# Redesigning a two-helix interface on a bacterial RNA-binding protein

The target is an RNA-binding protein from bacteria; the sequence used may be only one domain of it.

Target sequence: MRVDLLLKRLCILKSRTLAREACDRGKVFLNDKPARGSATVRSGDTIRLELGPRTLEIKTLMIPQGAVAKKNAPDYYDVIRDEREELD

Starting binder, a 94-residue minibinder: MPSRRERRARRELRRDLRRLLRRINRGDEDALALIFRIEDKAERSLSRPMLEAIKADWYRIMRILLWDDDPDSPESKAALARAVDAIRRRLRRQ

The predicted pose of the binder on its target:
Amino acid sequence: MRVDLLLKRLCILKSRTLAREACDRGKVFLNDKPARGSATVRSGDTIRLELGPRTLEIKTLMIPQGAVAKKNAPDYYDVIRDEREELD
Amino acid sequence: MPSRRERRARRELRRDLRRLLRRINRGDEDALALIFRIEDKAERSLSRPMLEAIKADWYRIMRILLWDDDPDSPESKAALARAVDAIRRRLRRQ
């Protein structure tokens, strides 16, 4: 599944367009390499997002086959780290 | 002392930030993509001291628009407007 669609389906980013722009701007990493929005994600892959004050890194467990309710999205991945820069 | 090129970029960024805020307030979800275009232009065009001066407010904008659960709350809307205005004010100086 394309990484930009996966990020949208798992409710990590609010839209596929935003996810694609994040990829195009070098903010999304697939297995520690910058990913284009079209990059294919498989179960067990690591995705890191570096967006503003937040670094979110997840490991995929399952690839969604359709729309996913927000409350169910955490079942599809493990959070490896979720770091937020403190704003003073 | 900002160059002529930097002064032009500041005016453009002030305009882009106002446009971002207006479109977000209208519920235009496609406006969120402007976040990365604005960030990229700022990083390419602004001095390091200016980038450091606006960093906290820029991060507040990103947190609200990308990560907050309730970005439409009165508190989030007010915080967004304050952060946008703070950056626009700094870009006008000097």

The structures and the binding outcomes here were all estimated by computer from predicted interfaces, and nothing has been measured.

## Helix 2 against Arg25 and Leu51

Step 1 combined two mutations on binder helix 2: phenylalanine 36 to tryptophan and aspartate 40 to glutamate. In the starting design, the first reference, Phe36 lay against target residues Leu18, Glu21, Ala22, Arg25 and Leu51, while Asp40 formed a salt bridge with target Arg25. The pair came out behind in the prediction, so the reference stayed as it was. Trp36 kept all of the old contacts and added target Lys27, and Glu40 kept the salt bridge. The contacts do not explain the loss, and the two mutations cannot be separated here.

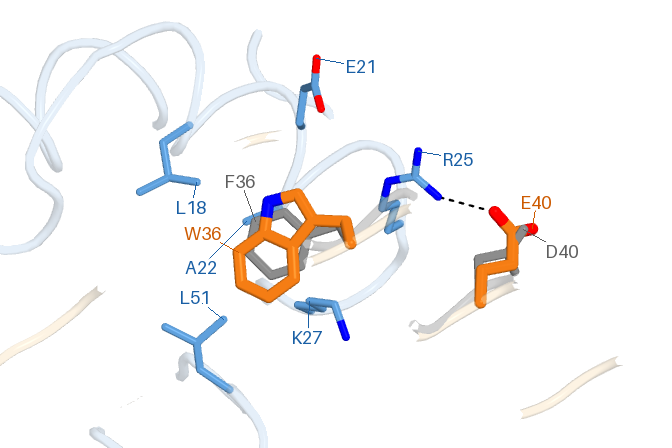
Close-up of phenylalanine 36 to tryptophan and aspartate 40 to glutamate, with the old side chains gray, the new ones orange and target residues Leu18, Glu21, Ala22, Arg25, Lys27 and Leu51 blue. Here and below, any dashes link polar atoms that lie close in one sampled model; the text follows the consensus of the predictions, so the two can differ.

## Helix 3 beside Pro53, Arg84 and Leu87

Step 2 changed arginine 63 to aspartate on binder helix 3. Arg63 had made only glancing contact with target Pro53 and Leu87. In the prediction the mutation came out ahead, and the design carrying Asp63 became the reference. Asp63 settled against Pro53 and formed a salt bridge with target Arg84; nearby, binder Leu66 also reached target Leu51. A likely reason is charge: an acid suits a neighbor like Arg84 better than another base does.

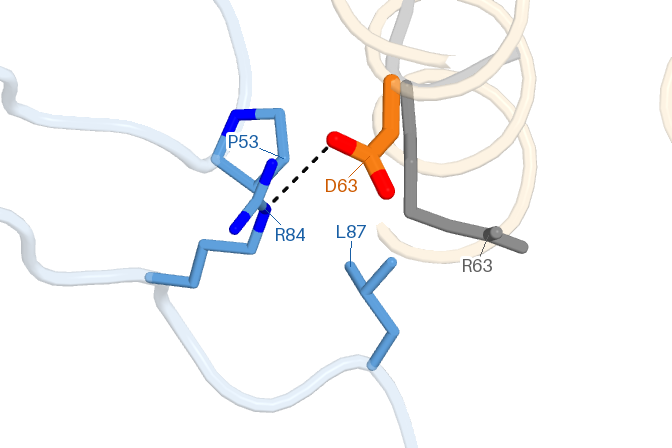
Close-up of arginine 63 to aspartate, with target residues Pro53, Arg84 and Leu87.

Step 3 joined glutamate 29 to valine, on helix 2, with tyrosine 59 to glutamine, on helix 3. Glu29 had no steady contact with the target. Tyr59 touched target Gly52, Pro53, Glu85 and Leu87. Together they came out ahead in the prediction, and both were carried into the reference. Val29 still had no steady contact, and Gln59 kept Gly52, Pro53 and Leu87 but not Glu85. Binder Trp67 gained target Leu56. Why the smaller contact set should be preferred is not clear from the model, and neither mutation can be given the credit alone.

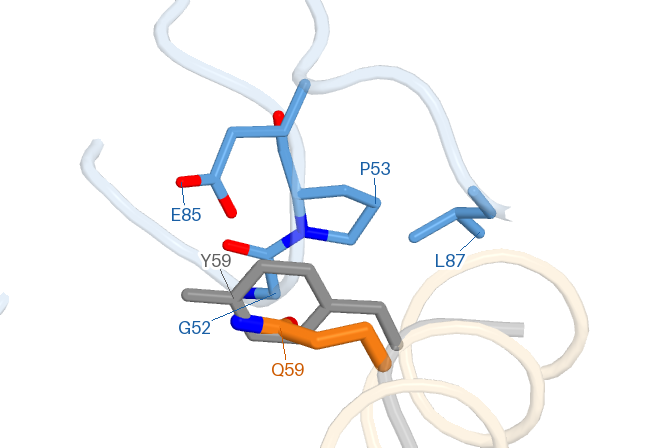
Close-up of tyrosine 59 to glutamine, with target residues Gly52, Pro53, Glu85 and Leu87.

Step 4 tried aspartate 40 to glutamate together with aspartate 63 to valine. Asp40 was paired with target Arg25, and Asp63 with target Arg84 while also touching Pro53. The prediction placed this variant behind, and the reference was kept. Glu40 held its salt bridge, whereas Val63 kept only the Pro53 contact. Binder Gln59 gained a hydrogen bond to Glu85 but lost Gly52, and binder Ala33 met target Glu21. Valine has no charge to offer Arg84, which may account for the result.

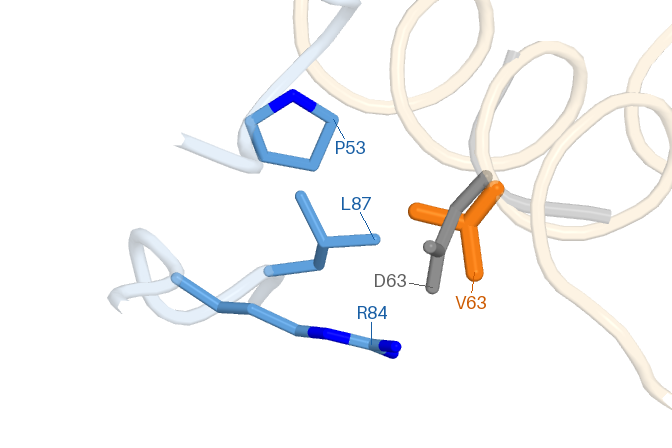
Close-up of aspartate 63 to valine, with target residues Pro53, Arg84 and Leu87.

## Helix 2 and the basic pair Arg25 and Lys27

Step 5 made aspartate 40 to glutamate alone, at the position that bridges to target Arg25. It came out level with the reference in the prediction and was not carried forward. The salt bridge to Arg25 remained, as might be expected when one acid replaces another. This also suggests that the loss in step 4 came mainly from the change at position 63.

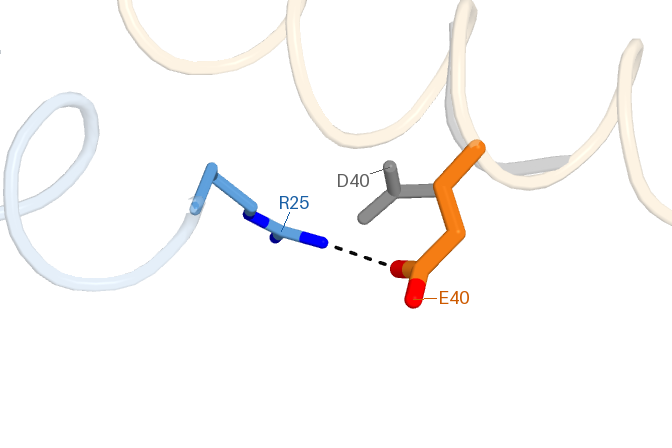
Close-up of aspartate 40 to glutamate, with target residue Arg25.

Step 6 paired phenylalanine 36 to tryptophan with leucine 65 to aspartate. Phe36 still covered Leu18, Glu21, Ala22, Arg25 and Leu51 of the target; Leu65, on helix 3, contributed a hydrogen bond from its backbone to target Lys14. The double mutant came out far behind in the prediction, leaving the reference unchanged. The model gave no reliable placement for it, so its new contacts cannot be read, and the blame cannot be divided between the two.

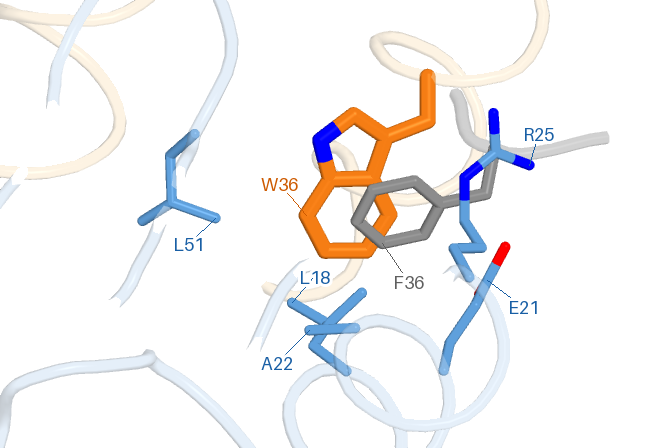
Close-up of phenylalanine 36 to tryptophan, with target residues Leu18, Glu21, Ala22, Arg25 and Leu51.

Step 7 replaced two neighboring acids: glutamate 39 to arginine and aspartate 40 to serine. Glu39 had bridged to target Lys27, and Asp40 to target Arg25. Far behind was the predicted result, and the reference stood. No trustworthy pose came back. Charge offers a plausible reason, since Arg39 would bring a positive group toward Lys27 and Ser40 has no charge to pair with Arg25.

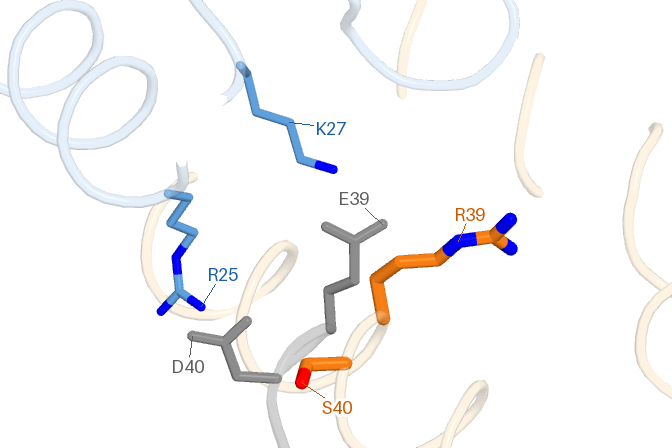
Close-up of glutamate 39 to arginine and aspartate 40 to serine, with target residues Arg25 and Lys27.

Step 8 combined phenylalanine 36 to aspartate with glutamine 59 to histidine. Phe36 held its five target contacts, and Gln59 touched Gly52, Pro53 and Leu87. The prediction put the pair far behind, so neither was kept. Asp36 formed salt bridges with Arg25 and Lys27 but lost Leu18, Glu21, Ala22 and Leu51. His59 touched Pro53, Glu85 and Leu87, with a hydrogen bond to Glu85. The whole binder shifted, and Glu39 lost its bridge to Lys27. New charge pairs apparently did not make up for the lost nonpolar contact, though two mutations were in play.

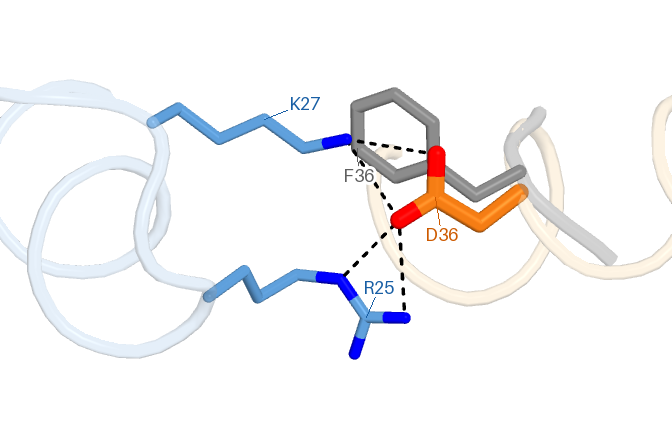
Close-up of phenylalanine 36 to aspartate, with the old binder laid onto the new pose and target residues Arg25 and Lys27.

## Around Glu85, and back to Leu18

Step 9 brought in lysine 55 to arginine, on helix 3, and valine 84 to lysine, on helix 4. In the reference, neither residue had a steady contact with the target. The pair came out ahead in the prediction and both mutations entered the reference. Arg55 formed a salt bridge with target Glu85, while Lys84 still touched nothing steadily. Elsewhere, binder Asp30 gained a hydrogen bond to target Ser15, and Ala33 met Glu21. The new bridge is a reasonable explanation, but the two mutations were not tested apart.

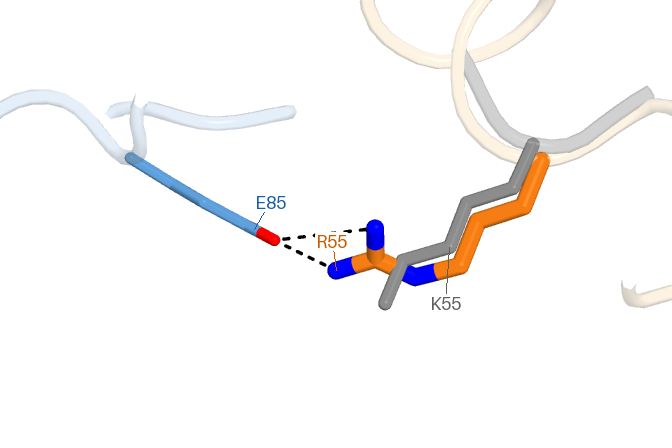
Close-up of lysine 55 to arginine, with target residue Glu85.

Step 10 tested phenylalanine 36 to glutamate alone, at the site facing Leu18, Glu21, Ala22, Arg25 and Leu51. It came out far behind in the prediction, and Phe36 stayed. The model no longer placed the binder with confidence. A charged side chain probably suits the nonpolar Leu18, Ala22 and Leu51 poorly, and Glu21 carries the same charge.

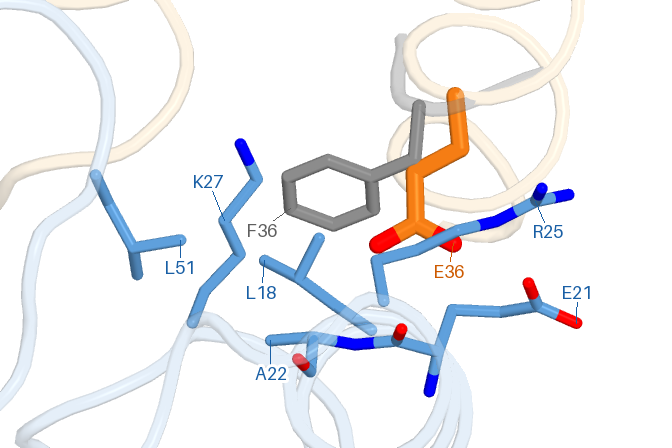
Close-up of phenylalanine 36 to glutamate, laid onto the earlier design's pose, with target residues Leu18, Glu21, Ala22, Arg25, Lys27 and Leu51.

## Leu51, Glu85 and the loop at Ser15

Step 11 joined arginine 55 to leucine with tryptophan 67 to tyrosine. Arg55 bridged to Glu85. Trp67 covered target Leu13, Leu51, Arg54 and Leu56, and its side chain hydrogen-bonded to the backbone of Leu51. This variant fell behind in the prediction and was set aside. Leu55 had no steady contact; Tyr67 kept the hydrogen bond and Arg54 but lost its other packing. Gln59 gained a hydrogen bond to Glu85. Both a lost charge pair and a smaller aromatic ring may have contributed.

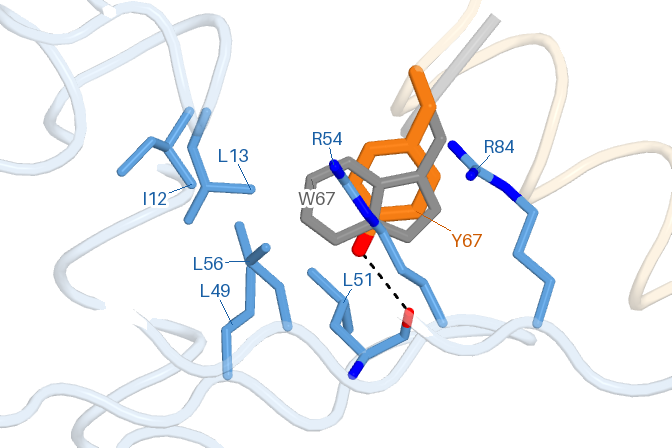
Close-up of tryptophan 67 to tyrosine, with target residues Ile12, Leu13, Leu49, Leu51, Arg54, Leu56 and Arg84.

Step 12 paired valine 29 to phenylalanine with arginine 55 to alanine. Val29 brushed target Lys14 and Ser15, and Arg55 held Glu85. Predicted binding came out far behind, and the reference did not change. Neither new residue made a steady contact. Asp30 lost its hydrogen bond to Ser15, and Trp67 its bond to the Leu51 backbone, although binder Leu66 and Asp68 gained backbone hydrogen bonds to Lys14 and Ile12. Losing the Arg55 charge may have contributed, but the share of each mutation is unknown.

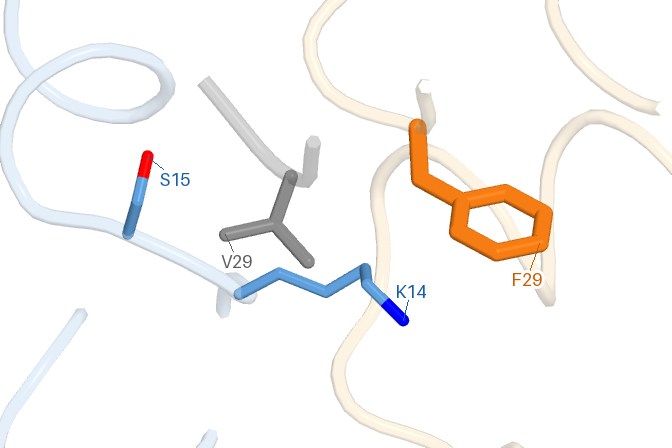
Close-up of valine 29 to phenylalanine, with target residues Lys14 and Ser15.

## Position 36 and its neighbor across helix 3

Step 13 isolated phenylalanine 36 to tryptophan, with Phe36 in its usual place against Leu18, Glu21, Ala22, Arg25 and Leu51. The prediction had it far behind, and phenylalanine was retained. Trp36 kept every one of those contacts and added Lys27, so the contacts do not account for the drop. Tryptophan's larger size is one possible cause.

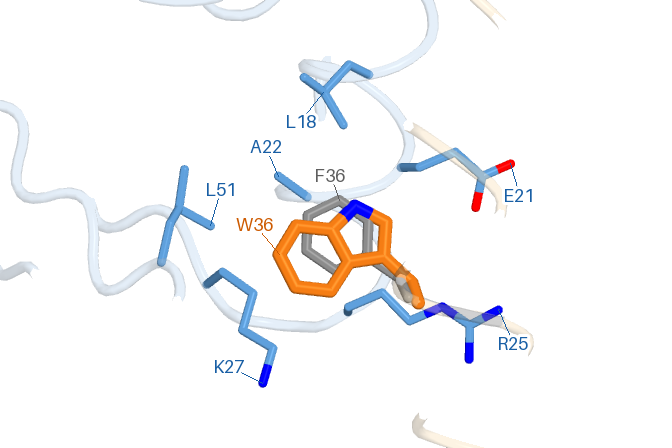
Close-up of phenylalanine 36 to tryptophan, with target residues Leu18, Glu21, Ala22, Arg25, Lys27 and Leu51.

Step 14 placed methionine at two sites: aspartate 30 to methionine and glutamine 59 to methionine. Asp30 hydrogen-bonded to Ser15 and touched target Thr17; Gln59 sat against Gly52, Pro53 and Leu87. Together they came out behind in the prediction and were dropped. Met59 kept all three contacts, but Met30 had none that were steady. Binder Leu32 also lost Lys14, and Trp67 lost Leu56. The loss of a polar group facing Ser15 may matter, though the pair was not split.

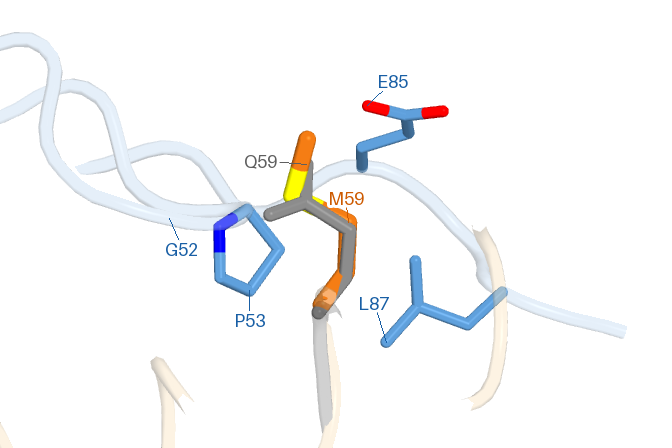
Close-up of glutamine 59 to methionine, with target residues Gly52, Pro53, Glu85 and Leu87.

Step 15 changed only glutamine 59 to threonine, at the same spot beside Gly52, Pro53 and Leu87. It came out far behind in the prediction, and Gln59 remained. Thr59 kept Pro53 and Leu87 but lost Gly52. Farther off, Asp30 lost Ser15, Leu32 lost Lys14 and Arg55 lost its bridge to Glu85. Threonine is shorter than glutamine, which may explain the missing local contact.

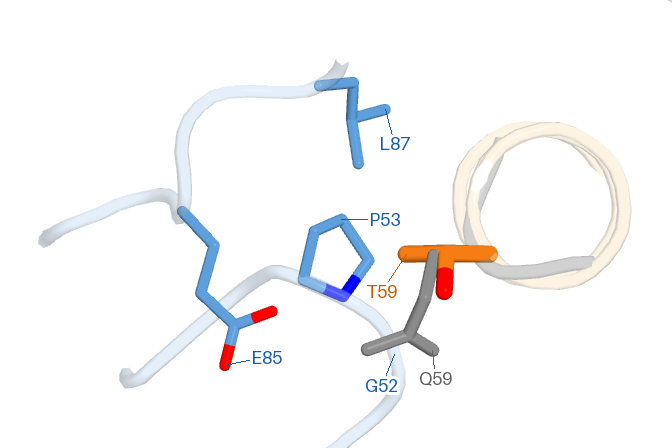
Close-up of glutamine 59 to threonine, with target residues Gly52, Pro53, Glu85 and Leu87.

Step 16 changed leucine 66 to threonine. Leu66, on helix 3, rested against target Leu18 and Leu51. The variant came out far behind in the prediction, and the reference held. The binder moved to a different pose in which Thr66 contacted Lys14 through a backbone hydrogen bond, Arg60 lost Leu87 and Asp63 lost Pro53. A smaller, more polar side chain is probably a poor match for two leucines.

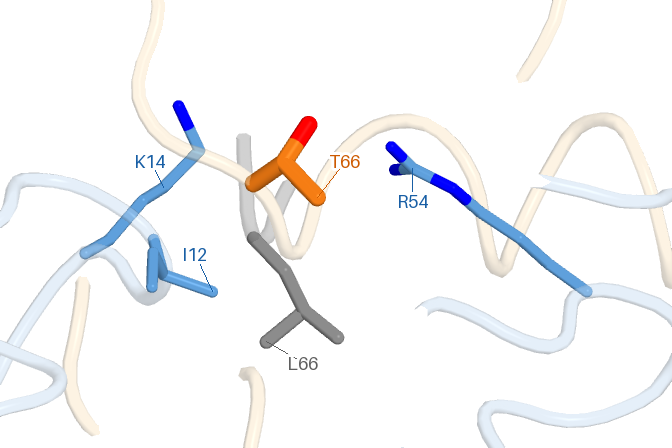
Close-up of leucine 66 to threonine, with the old binder laid onto the new pose and target residues Ile12, Lys14 and Arg54.

## The end of helix 3, from Lys70 to Arg84

Step 17 combined leucine 65 to isoleucine with aspartate 69 to serine. Leu65 supplied its backbone hydrogen bond to Lys14, and Asp69, in the loop after helix 3, bridged to target Lys70. The prediction ranked the pair far behind, and neither was adopted. There was no dependable pose to inspect. Serine cannot replace the charge that Asp69 offers Lys70, but the part played by Ile65 is unresolved.

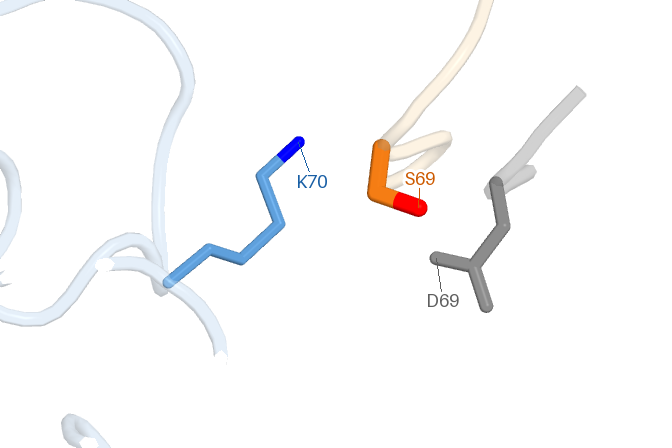
Close-up of aspartate 69 to serine, with target residue Lys70.

Step 18 joined arginine 55 to phenylalanine with aspartate 63 to arginine. Arg55 bridged to Glu85; Asp63 bridged to Arg84 and also touched Pro53. The result was far behind in the prediction, so both original residues stayed. Phe55 had no steady contact, and Arg63 sat near Arg84 with the same charge. Asp69 lost Lys70 as well, while Asp68 gained contacts with target Cys11, Ile12 and Leu13. Charge repulsion at Arg84 and the lost bridge to Glu85 are both plausible causes.

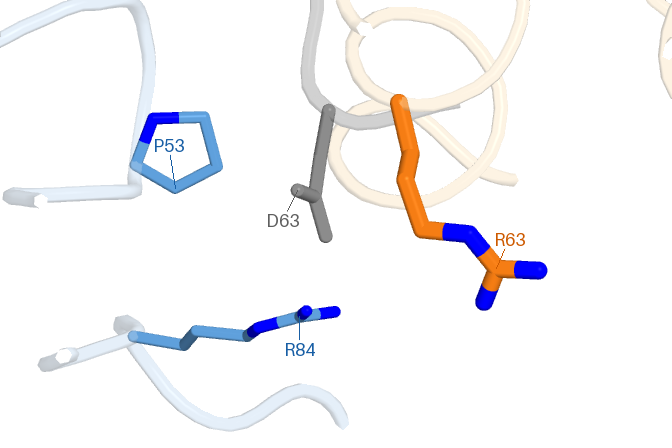
Close-up of aspartate 63 to arginine, with target residues Pro53 and Arg84.

Step 19 made phenylalanine 36 to aspartate alone, removing the ring set against Leu18, Glu21, Ala22, Arg25 and Leu51. It came out far behind in the prediction, and the reference was unchanged. No confident placement was returned. As with glutamate, a charged group probably fits the nonpolar part of this site badly.

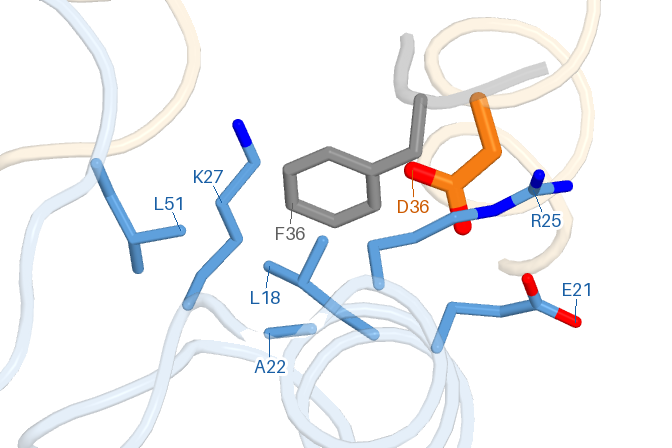
Close-up of phenylalanine 36 to aspartate, laid onto the earlier design's pose, with target residues Leu18, Glu21, Ala22, Arg25, Lys27 and Leu51.

## The best design

The best design was the reference set at step 9. It carries valine 29, arginine 55, glutamine 59, aspartate 63 and lysine 84, and came out far ahead of the starting design in the prediction.

Final binder: MPSRRERRARRELRRDLRRLLRRINRGDVDALALIFRIEDKAERSLSRPMLEAIRADWQRIMDILLWDDDPDSPESKAALARAKDAIRRRLRRQ

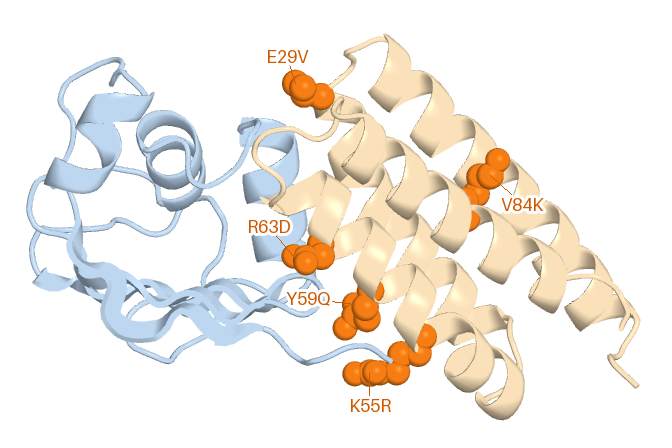
The whole final complex, with the target pale blue, the binder pale orange and the side chains that differ from the start shown as orange spheres.

## What this target wants from a binder

The predictions favor a nonpolar center ringed by matched charges. At the center, position 36 wants phenylalanine: aspartate, glutamate and tryptophan each came out far behind when tried alone. Position 66 wants leucine against Leu18 and Leu51, since threonine fared badly there. Tryptophan 67 appears useful for its broad contact around Leu51, but tyrosine was tested only alongside a change at position 55.

Around that center, the target's basic residues call for acids. Aspartate 63, facing Arg84, has the clearest support, because it beat arginine as a single mutation. Position 40 accepts aspartate or glutamate opposite Arg25. Glutamate 39 opposite Lys27 and aspartate 69 opposite Lys70 fit the same pattern, though their replacements were tested only in pairs. Arginine 55 suits the acidic Glu85, again with evidence only from combined mutations.

Position 59 favors glutamine over threonine beside Gly52, Pro53 and Leu87; its advantage over tyrosine was never isolated. Aspartate 30 may help through Ser15, with similar doubt. The gains that came with valine 29 and lysine 84 cannot be assigned to them, as neither made a steady contact when introduced.

What the predictions advise against is placing charge at position 36, bringing a positive side chain up to Arg84 or Lys27, and trimming Leu66. They also warn against judging by contacts alone: tryptophan 36 kept every contact of phenylalanine and still came out far behind.